# Redesigning a nanobody against a Wolbachia ankyrin repeat protein

The target is an ankyrin repeat domain-containing protein from an unclassified Wolbachia, possibly one domain of it: MNRFVTPQYFYRLINFRDQSSESTLLHQAVISNNTDAIEALLKYGANPLLKNKEGNIPLDLAQGNAREALIQSMKDQAQSKKKKVLDVIV

The starting binder is a nanobody, numbered sequentially rather than by an antibody scheme: QVQLQESGGGLEQAGDSLRLSCAASGLTSDYYLMGWFRQAPGKEREFVAYIFGSFGLQYYTNSVKGRFTISRDNAKNTVYLQMNSLKPEDTAVYYCARYDLDPSDDPGEPTDYWGQGTQVTVSS

Predicted starting complex, target first:
């Protein structure tokens, strides 16, 4: 069994930025209005604050259902992180 | 269990084209990343391209962008790498890789699967 990539490398793949546009997969999912991809990417560690070459984060590009999905998924991930921090302290 | 079988490697001249295939078998998720890595002799493995599952989103490393195209055939559970304008620097063993993702609200680390590799050799 050939294993060349660690689990940590997977999270780097999710956040890779295109050299030309500096867009991430999350930018692409937003532009394509792909709400299921937006949710999946955020669950797997996509950083929604990365700017593309034009200075836009994914939210700046989001419209309609993609915008609603992005905002809701960001809220869900923020709440999950707060819960995990609380569990460690308590 | 998911199994990956690469095919299509071979010896080519610089400037030529080659298409690699990776067939997945077993029970598979619709939530996955699948694509290609390569390892040249004496070098560490490097990322080439991947496709984000049923969503069709694609990403390429800079050295292959514009020359290689990743695609999929969902009916055959197969991912392809079309390699155009081959260069000697593309010489490597190409590995198909798949990361199955857990869609739950609290997913664990992704499960990774790897093929055995297919040799691509490009002479000048």
């Amino acid at each position: 069994m050939n294993r060349f990539v660690t689990p940590q490398y997977f999270y780097r793949l999710i956040n890779f930025r295109d050299q030309s546009s500096e867009s991430t997969l999350l930018h692409q999912a937003v532009i394509s209005n792909n709400t299921d991809a937006i949710e999946a990417l955020l669950k797997y560690g996509a950083n929604p604050l990365l700017k593309n070459k034009e200075g836009n984060i994914p939210l700046d590009l989001a419209q309609g259902n993609a915008r609603e999905a992005l905002i809701q998924s960001m809220k869900d991930q923020a709440q999950s992180k707060k819960k995990k921090v609380l569990d460690v302290i308590v | 269990q998911v199994q990956l079988q690469e095919s299509g490697g071979g010896l080519e001249q610089a400037g030529d084209s080659l298409r690699l295939s990776c067939a997945a078998s077993g029970l598979t998720s619709d939530y996955y990343l699948m694509g290609w890595f390569r390892q040249a002799p004496g070098k560490e493995r490097e990322f080439v391209a991947y496709i984000f599952g049923s969503f069709g989103l694609q990403y390429y490393t800079n050295s292959v962008k514009g020359r290689f195209t990743i695609s999929r055939d969902n009916a055959k559970n197969t991912v392809y790498l079309q390699m155009n304008s081959l260069k000697p620097e593309d010489t490597a063993v190409y590995y198909c890789a798949r990361y199955d993702l857990d869609p739950s609200d609290d997913p664990g680390e992704p499960t990774d699967y790897w093929g055995q590799g297919t040799q691509v050799t490009v002479s000048s």

Every structure here is computed, and every binding effect is a prediction rather than a measurement.

Variant Asp105→Trp, in the binder's CDR3 loop, shows a predicted loss in affinity. The aspartate only grazes the target's Lys43, and with tryptophan the binder cannot be placed reliably. A bulky ring may suit this spot less than a small acid near a positive charge. The starting design remains the incumbent, the best design so far, on which each variant is built.

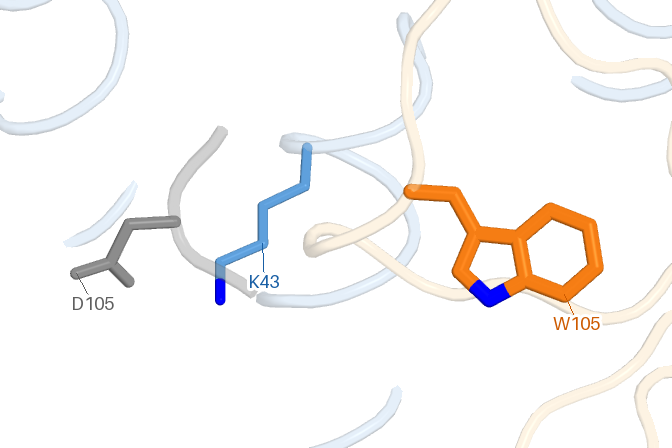
Asp105→Trp is laid onto the incumbent's pose near target Lys43, with the old side chain gray, the new one orange and the target blue. Dashes in these pictures mark polar contacts in a single prediction; the text follows the consensus of the predictions, so the two can differ.

The predicted effect of Leu101→Ile, in CDR3, is essentially nil. Leucine rests against the target's Tyr44, while isoleucine also reaches Phe10 and Ala40. The two are equally large and similarly greasy, which may be why the extra neighbors count for little. Leucine stays.

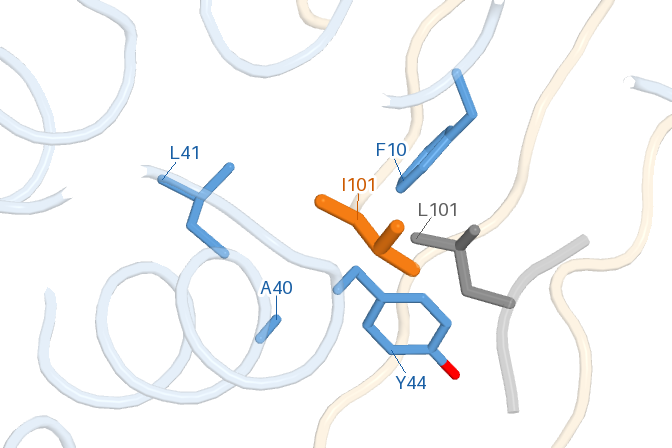
Leu101→Ile is shown with target Phe10, Ala40, Leu41 and Tyr44.

What Tyr50→Arg and Gln58→Tyr in CDR2 do, together with Asp106→Glu in CDR3, is reduce predicted binding. No dependable pose emerges, and the set is dropped. Binder Tyr50 has the most to lose, since it hydrogen bonds to the backbone of target Leu13 and lies against Leu13 and Leu25, while the other two positions hardly engage. A charge between leucines is a plausible culprit, but it is not tested alone.

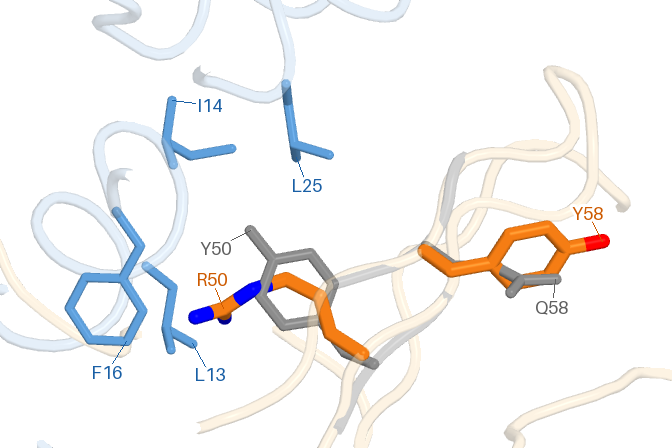
Tyr50→Arg and Gln58→Tyr are laid onto the incumbent's pose beside target Leu13, Ile14, Phe16 and Leu25.

Within the binder, Phe52→Val in CDR2 with Pro103→Ala and Glu109→His in CDR3 decreases computed affinity. In the incumbent, Phe52 covers the target's Ala37 and Leu41, Pro103 makes a backbone hydrogen bond to target Lys43, and Glu109 has no stable partner. Valine may be too short for that hydrophobic patch, though the variant's placement is uncertain. None of the three is kept.

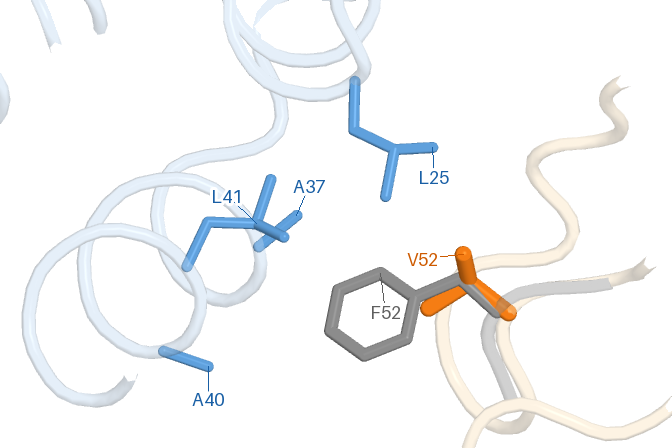
Phe52→Val is shown with target Leu25, Ala37, Ala40 and Leu41.

Combining Tyr31→Val in CDR1 with Phe52→Val and CDR3's Asp102→Met is expected to be detrimental relative to the incumbent, which stays. Binder Tyr31 normally leans on target Ala40, and the backbone of Asp102 bonds to target Tyr44. The variant finds no convincing pose. Two losing sets now share Phe52→Val, which casts suspicion on it without isolating it.

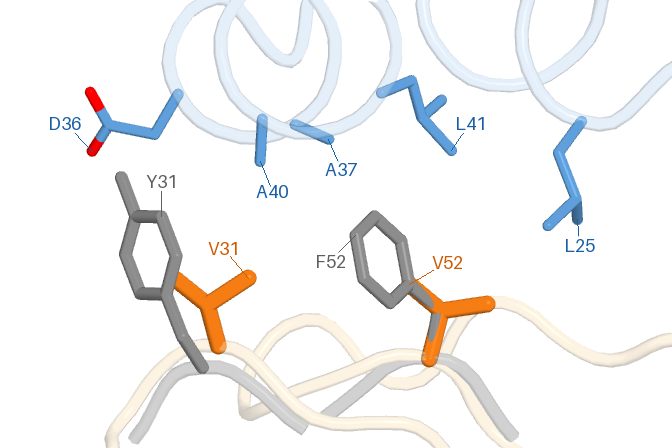
Phe52→Val and Tyr31→Val are laid onto the incumbent's pose near target Leu25, Asp36, Ala37, Ala40 and Leu41.

The computed binding change for Tyr99→Phe, Glu109→Pro and Pro110→Lys, all in CDR3, is negligible. Phe99 keeps the target's Phe10 and adds Val5 and Leu13, Pro109 also meets Phe10, and position 110 brushes target Arg3 instead of Tyr11. The binder shifts, gaining some contacts elsewhere and losing others, including Asp102's bond to target Tyr44. The trades appear to cancel, and the incumbent stands.

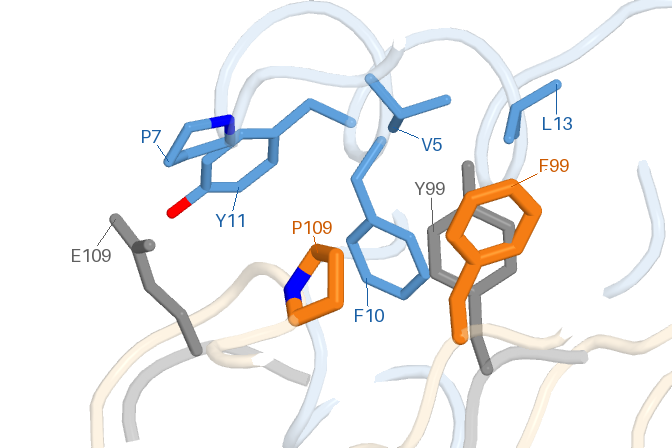
Tyr99→Phe and Glu109→Pro are shown with target Val5, Pro7, Phe10, Tyr11 and Leu13.

Variant Tyr99→Ser, modeled against the target, shows about the same affinity and is set aside. Serine still touches the target's Phe10, with some reshuffling of CDR2 contacts. That so small a residue can stand in suggests the ring at 99 contributes little.

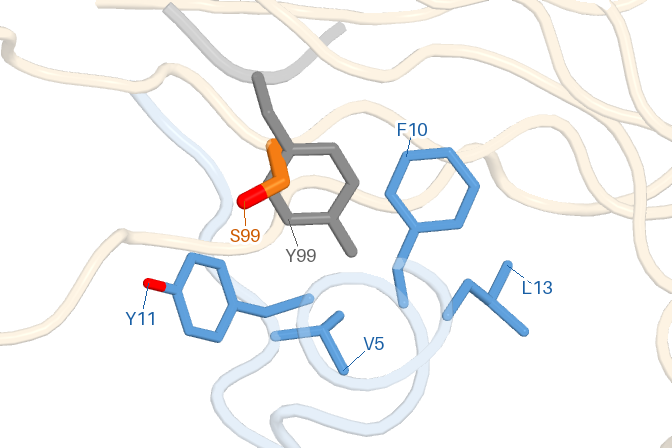
Tyr99→Ser is shown with target Val5, Phe10, Tyr11 and Leu13.

For Tyr50→His and Phe55→Tyr in CDR2, plus Ser104→Asn in CDR3, the predicted effect is neutral. Histidine stays against target Leu13 but gives up the hydrogen bond and Leu25. Tyr55 retains the target's Asn34 and Ala37 but not Asp36, and position 104 loses its backbone bond to target Lys43. A flat ring at 50 may preserve enough of tyrosine's role. The incumbent is unchanged.

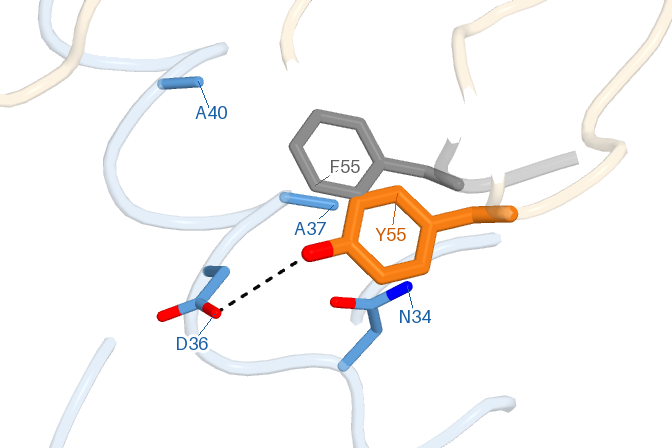
Phe55→Tyr is shown with target Asn34, Asp36, Ala37 and Ala40.

Together, Tyr31→Ile, Pro103→Asp and Pro110→His basically leave predicted binding as it was. Asp103 trades a backbone hydrogen bond for a salt bridge with the target's Lys43, Ile31 lets go of target Ala40, and His110 only skims target Tyr44. The bridge may merely offset those losses, or gain little because water competes for the charges. The set is not adopted.

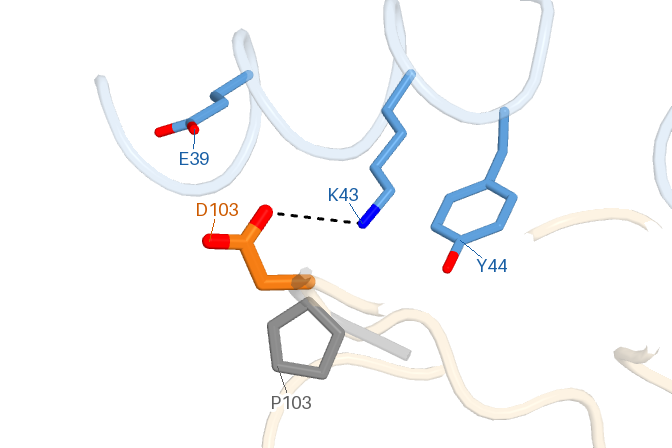
Pro103→Asp is shown with target Glu39, Lys43 and Tyr44.

Within CDR3, Gly108→Thr does not appreciably alter computed affinity. Glycine has no lasting contact, and threonine only just reaches the target's Pro7 and Tyr11. There seems to be room for a side chain here, but this one earns no place in the incumbent.

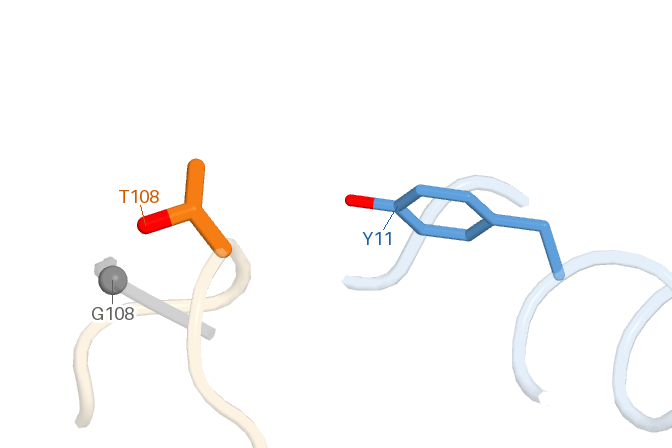
Gly108→Thr is shown with target Tyr11.

Gly108→Pro is expected to benefit binding, and it makes a new incumbent. Position 108 now has a backbone hydrogen bond to the target's Tyr11 and nestles against Lys43 and Tyr44. As the pose shifts, binder Tyr99 gains target Leu13, while Phe52 and Pro107 leave target Ala37 and Tyr44, respectively. Proline restricts the backbone far more than glycine or threonine, so it may hold the loop in a shape that fits.

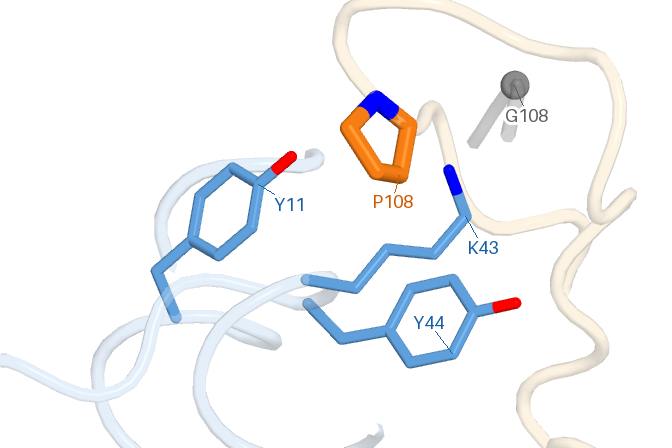
Gly108→Pro is shown with target Tyr11, Lys43 and Tyr44.

The modeled binding change for Tyr99→Val is close to none. Valine keeps the target's Phe10, exchanges Leu13 for Val5 and loses a hydrogen bond to the backbone of target Phe4, which binder Asp112 takes up. Tyrosine stays, though the position again looks tolerant.

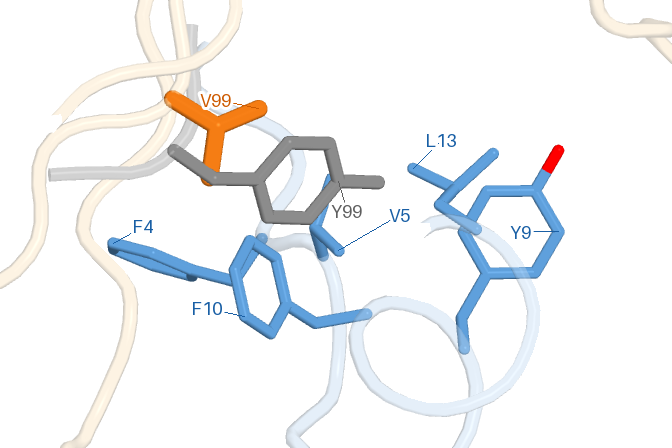
Tyr99→Val is shown with target Phe4, Val5, Tyr9, Phe10 and Leu13.

Variant Tyr59→Lys, in CDR2, brings a predicted gain in affinity and is carried forward. Tyrosine lies along the target loop at Phe16, Arg17 and Asp18, bonding to the Arg17 backbone. Lysine instead forms a salt bridge with Asp18, bonds to the backbone of target Ser23 and runs past Thr24 and Leu25. It probably suits this mixed surface because its charged tip satisfies the acid while its hydrocarbon stem covers the leucine.

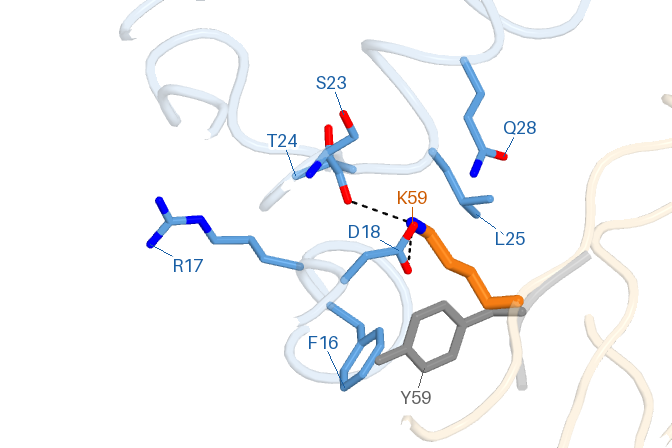
Tyr59→Lys is shown with target Phe16, Arg17, Asp18, Ser23, Thr24, Leu25 and Gln28.

The computed effect of Asp112→Thr, in CDR3, is neutral. A salt bridge to the target's Arg3 and contact with Thr6 give way to contact with Val5. This charge pair near the target's N-terminus appears dispensable, but with nothing gained, aspartate remains.

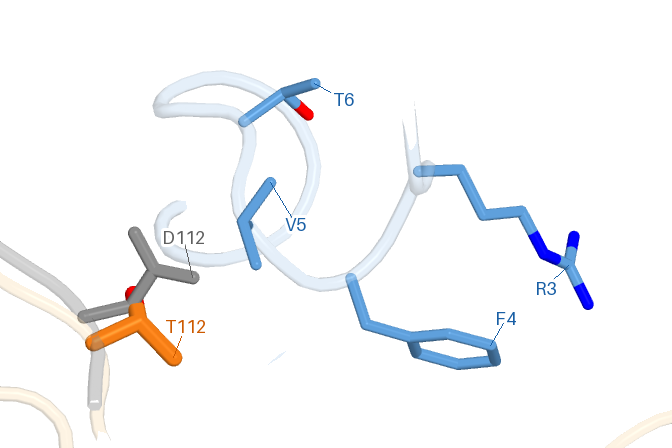
Asp112→Thr is shown with target Arg3, Phe4, Val5 and Thr6.

What Pro110→Phe does is leave modeled binding about where it was. Proline touches the target's Phe10, and phenylalanine extends to Val5 and Pro7. Elsewhere, binder Asp106 gains a salt bridge to target Lys84, while Asp105 loses its backbone bond to target Lys43. The broader footprint brings no clear advantage, so the variant is passed over.

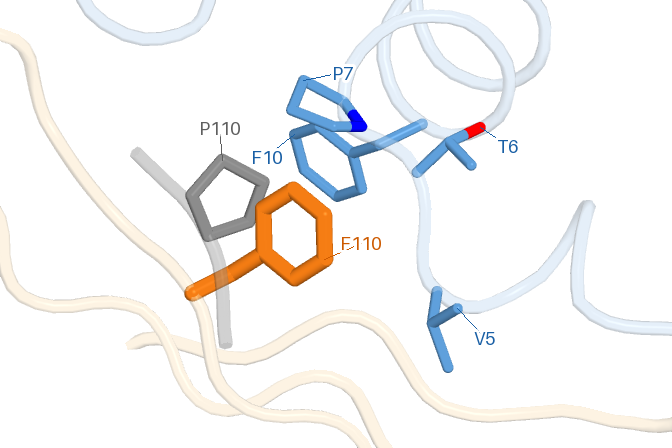
Pro110→Phe is shown with target Val5, Thr6, Pro7 and Phe10.

Within CDR3, the combination of Leu101→Phe, Pro110→Phe and Thr111→Gln increases predicted affinity, and all three join the incumbent. Phe101 meets the target's Phe10 and Tyr44, as leucine does, Phe110 covers target Pro7 and Phe10, and position 111 still has no steady partner. Binder Glu109 gains a backbone bond to target Tyr44. The new rings may cluster favorably around the target's aromatics. Since Pro110→Phe alone is neutral, the gain seems to need at least one of its companions.

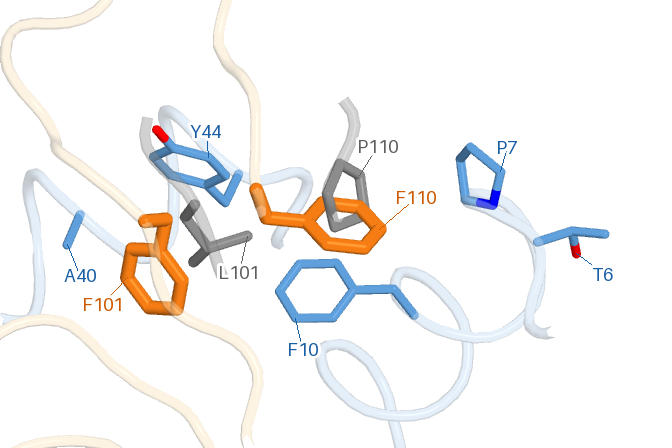
Pro110→Phe and Leu101→Phe are shown with target Thr6, Pro7, Phe10, Ala40 and Tyr44.

Phe110→Tyr is expected to be neutral relative to the incumbent. The ring remains on the target's Phe10 but slips off Pro7, and the added hydroxyl finds no partner on the target. Phenylalanine is retained.

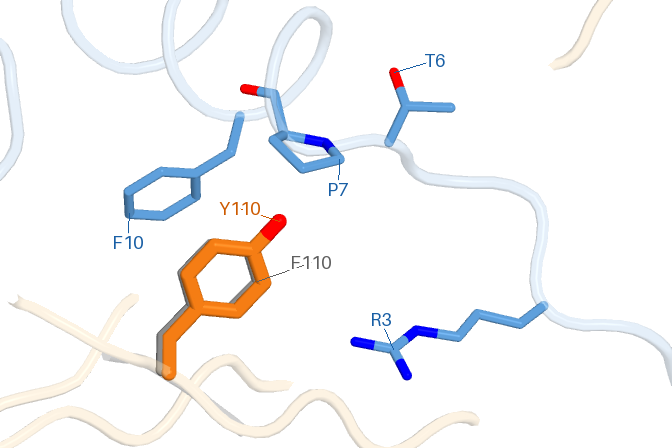
Phe110→Tyr is shown with target Arg3, Thr6, Pro7 and Phe10.

The computed binding change for Tyr50→Thr is a large decrease, and tyrosine stays. Without the ring that spans target Leu13 and Leu25 and its bond to the Leu13 backbone, the binder has no trustworthy pose. Histidine, in an earlier combination, is tolerated without that bond, so the likelier problem is that threonine is too short to fill the ring's space.

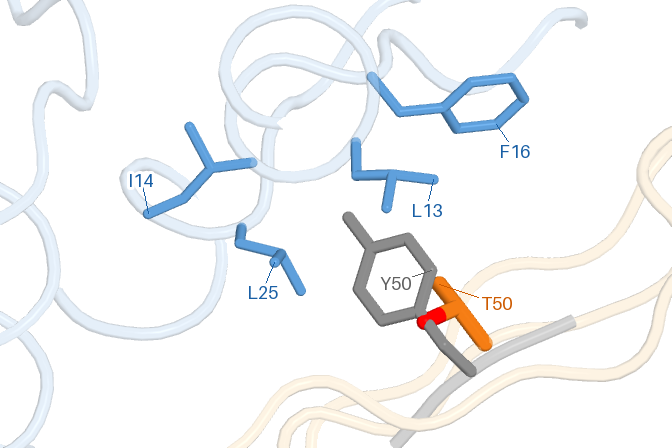
Tyr50→Thr is laid onto the incumbent's pose beside target Leu13, Ile14, Phe16 and Leu25.

The variant with Ser54→Pro and Leu57→Phe in CDR2 and Pro107→Tyr in CDR3 shows a predicted gain in affinity and becomes the incumbent. Phe57 keeps leucine's contacts with the target's Gln28 and Ala29 and extends to Ser32 and Ala37. Where proline has no stable contact, Tyr107 lies against target Lys84 and hydrogen bonds to Asp87. Position 54 engages the target neither before nor after. The longer reach of either ring could explain the gain, as could a stiffer CDR2.

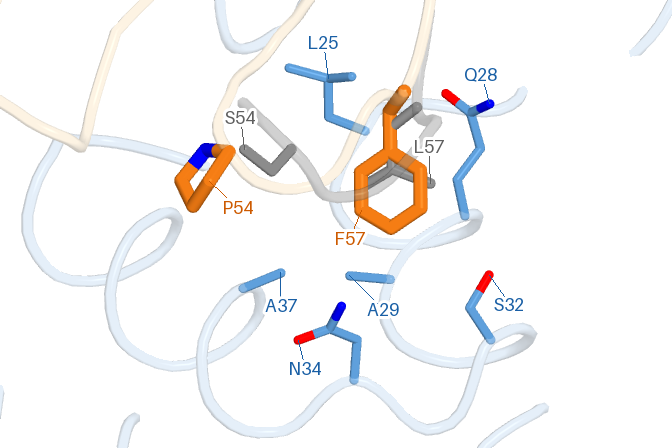
Leu57→Phe and Ser54→Pro are shown with target Leu25, Gln28, Ala29, Ser32, Asn34 and Ala37.

This incumbent is the best design overall, with a confidently modeled interface and far better predicted binding than the start. It carries Ser54→Pro, Leu57→Phe, Tyr59→Lys, Leu101→Phe, Pro107→Tyr, Gly108→Pro, Pro110→Phe and Thr111→Gln.

Its sequence is: QVQLQESGGGLEQAGDSLRLSCAASGLTSDYYLMGWFRQAPGKEREFVAYIFGPFGFQKYTNSVKGRFTISRDNAKNTVYLQMNSLKPEDTAVYYCARYDFDPSDDYPEFQDYWGQGTQVTVSS

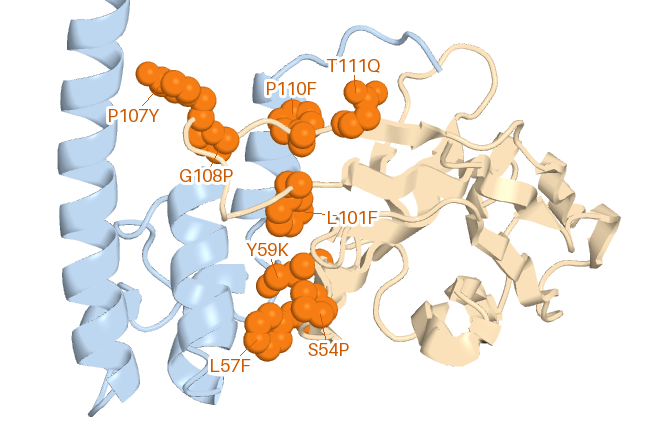
The whole final complex is shown with the target pale blue, the binder pale orange and the side chains that differ from the start as orange spheres.

The predictions favor a binder that covers this target's hydrophobic patches with rings. In CDR2, that means Tyr50 against target Leu13 and Leu25, and probably Phe52 against Leu41. The binder's framework residues Phe37 and Phe47, never varied, cover target Tyr9, Leu13 and Phe16. The clearest individual gains come from lysine at 59, paired with target Asp18, and proline at 108, beside target Lys43 and Tyr44. Aromatics at binder positions 57, 101, 107 and 110 are favored too, though only as parts of combinations.

The predictions argue against threonine at 50 and tryptophan at 105 and, less directly, against arginine at 50 and valine at 52. Position 99 accepts large and small side chains alike, and simply adding a contact or a salt bridge often leaves predicted binding unchanged.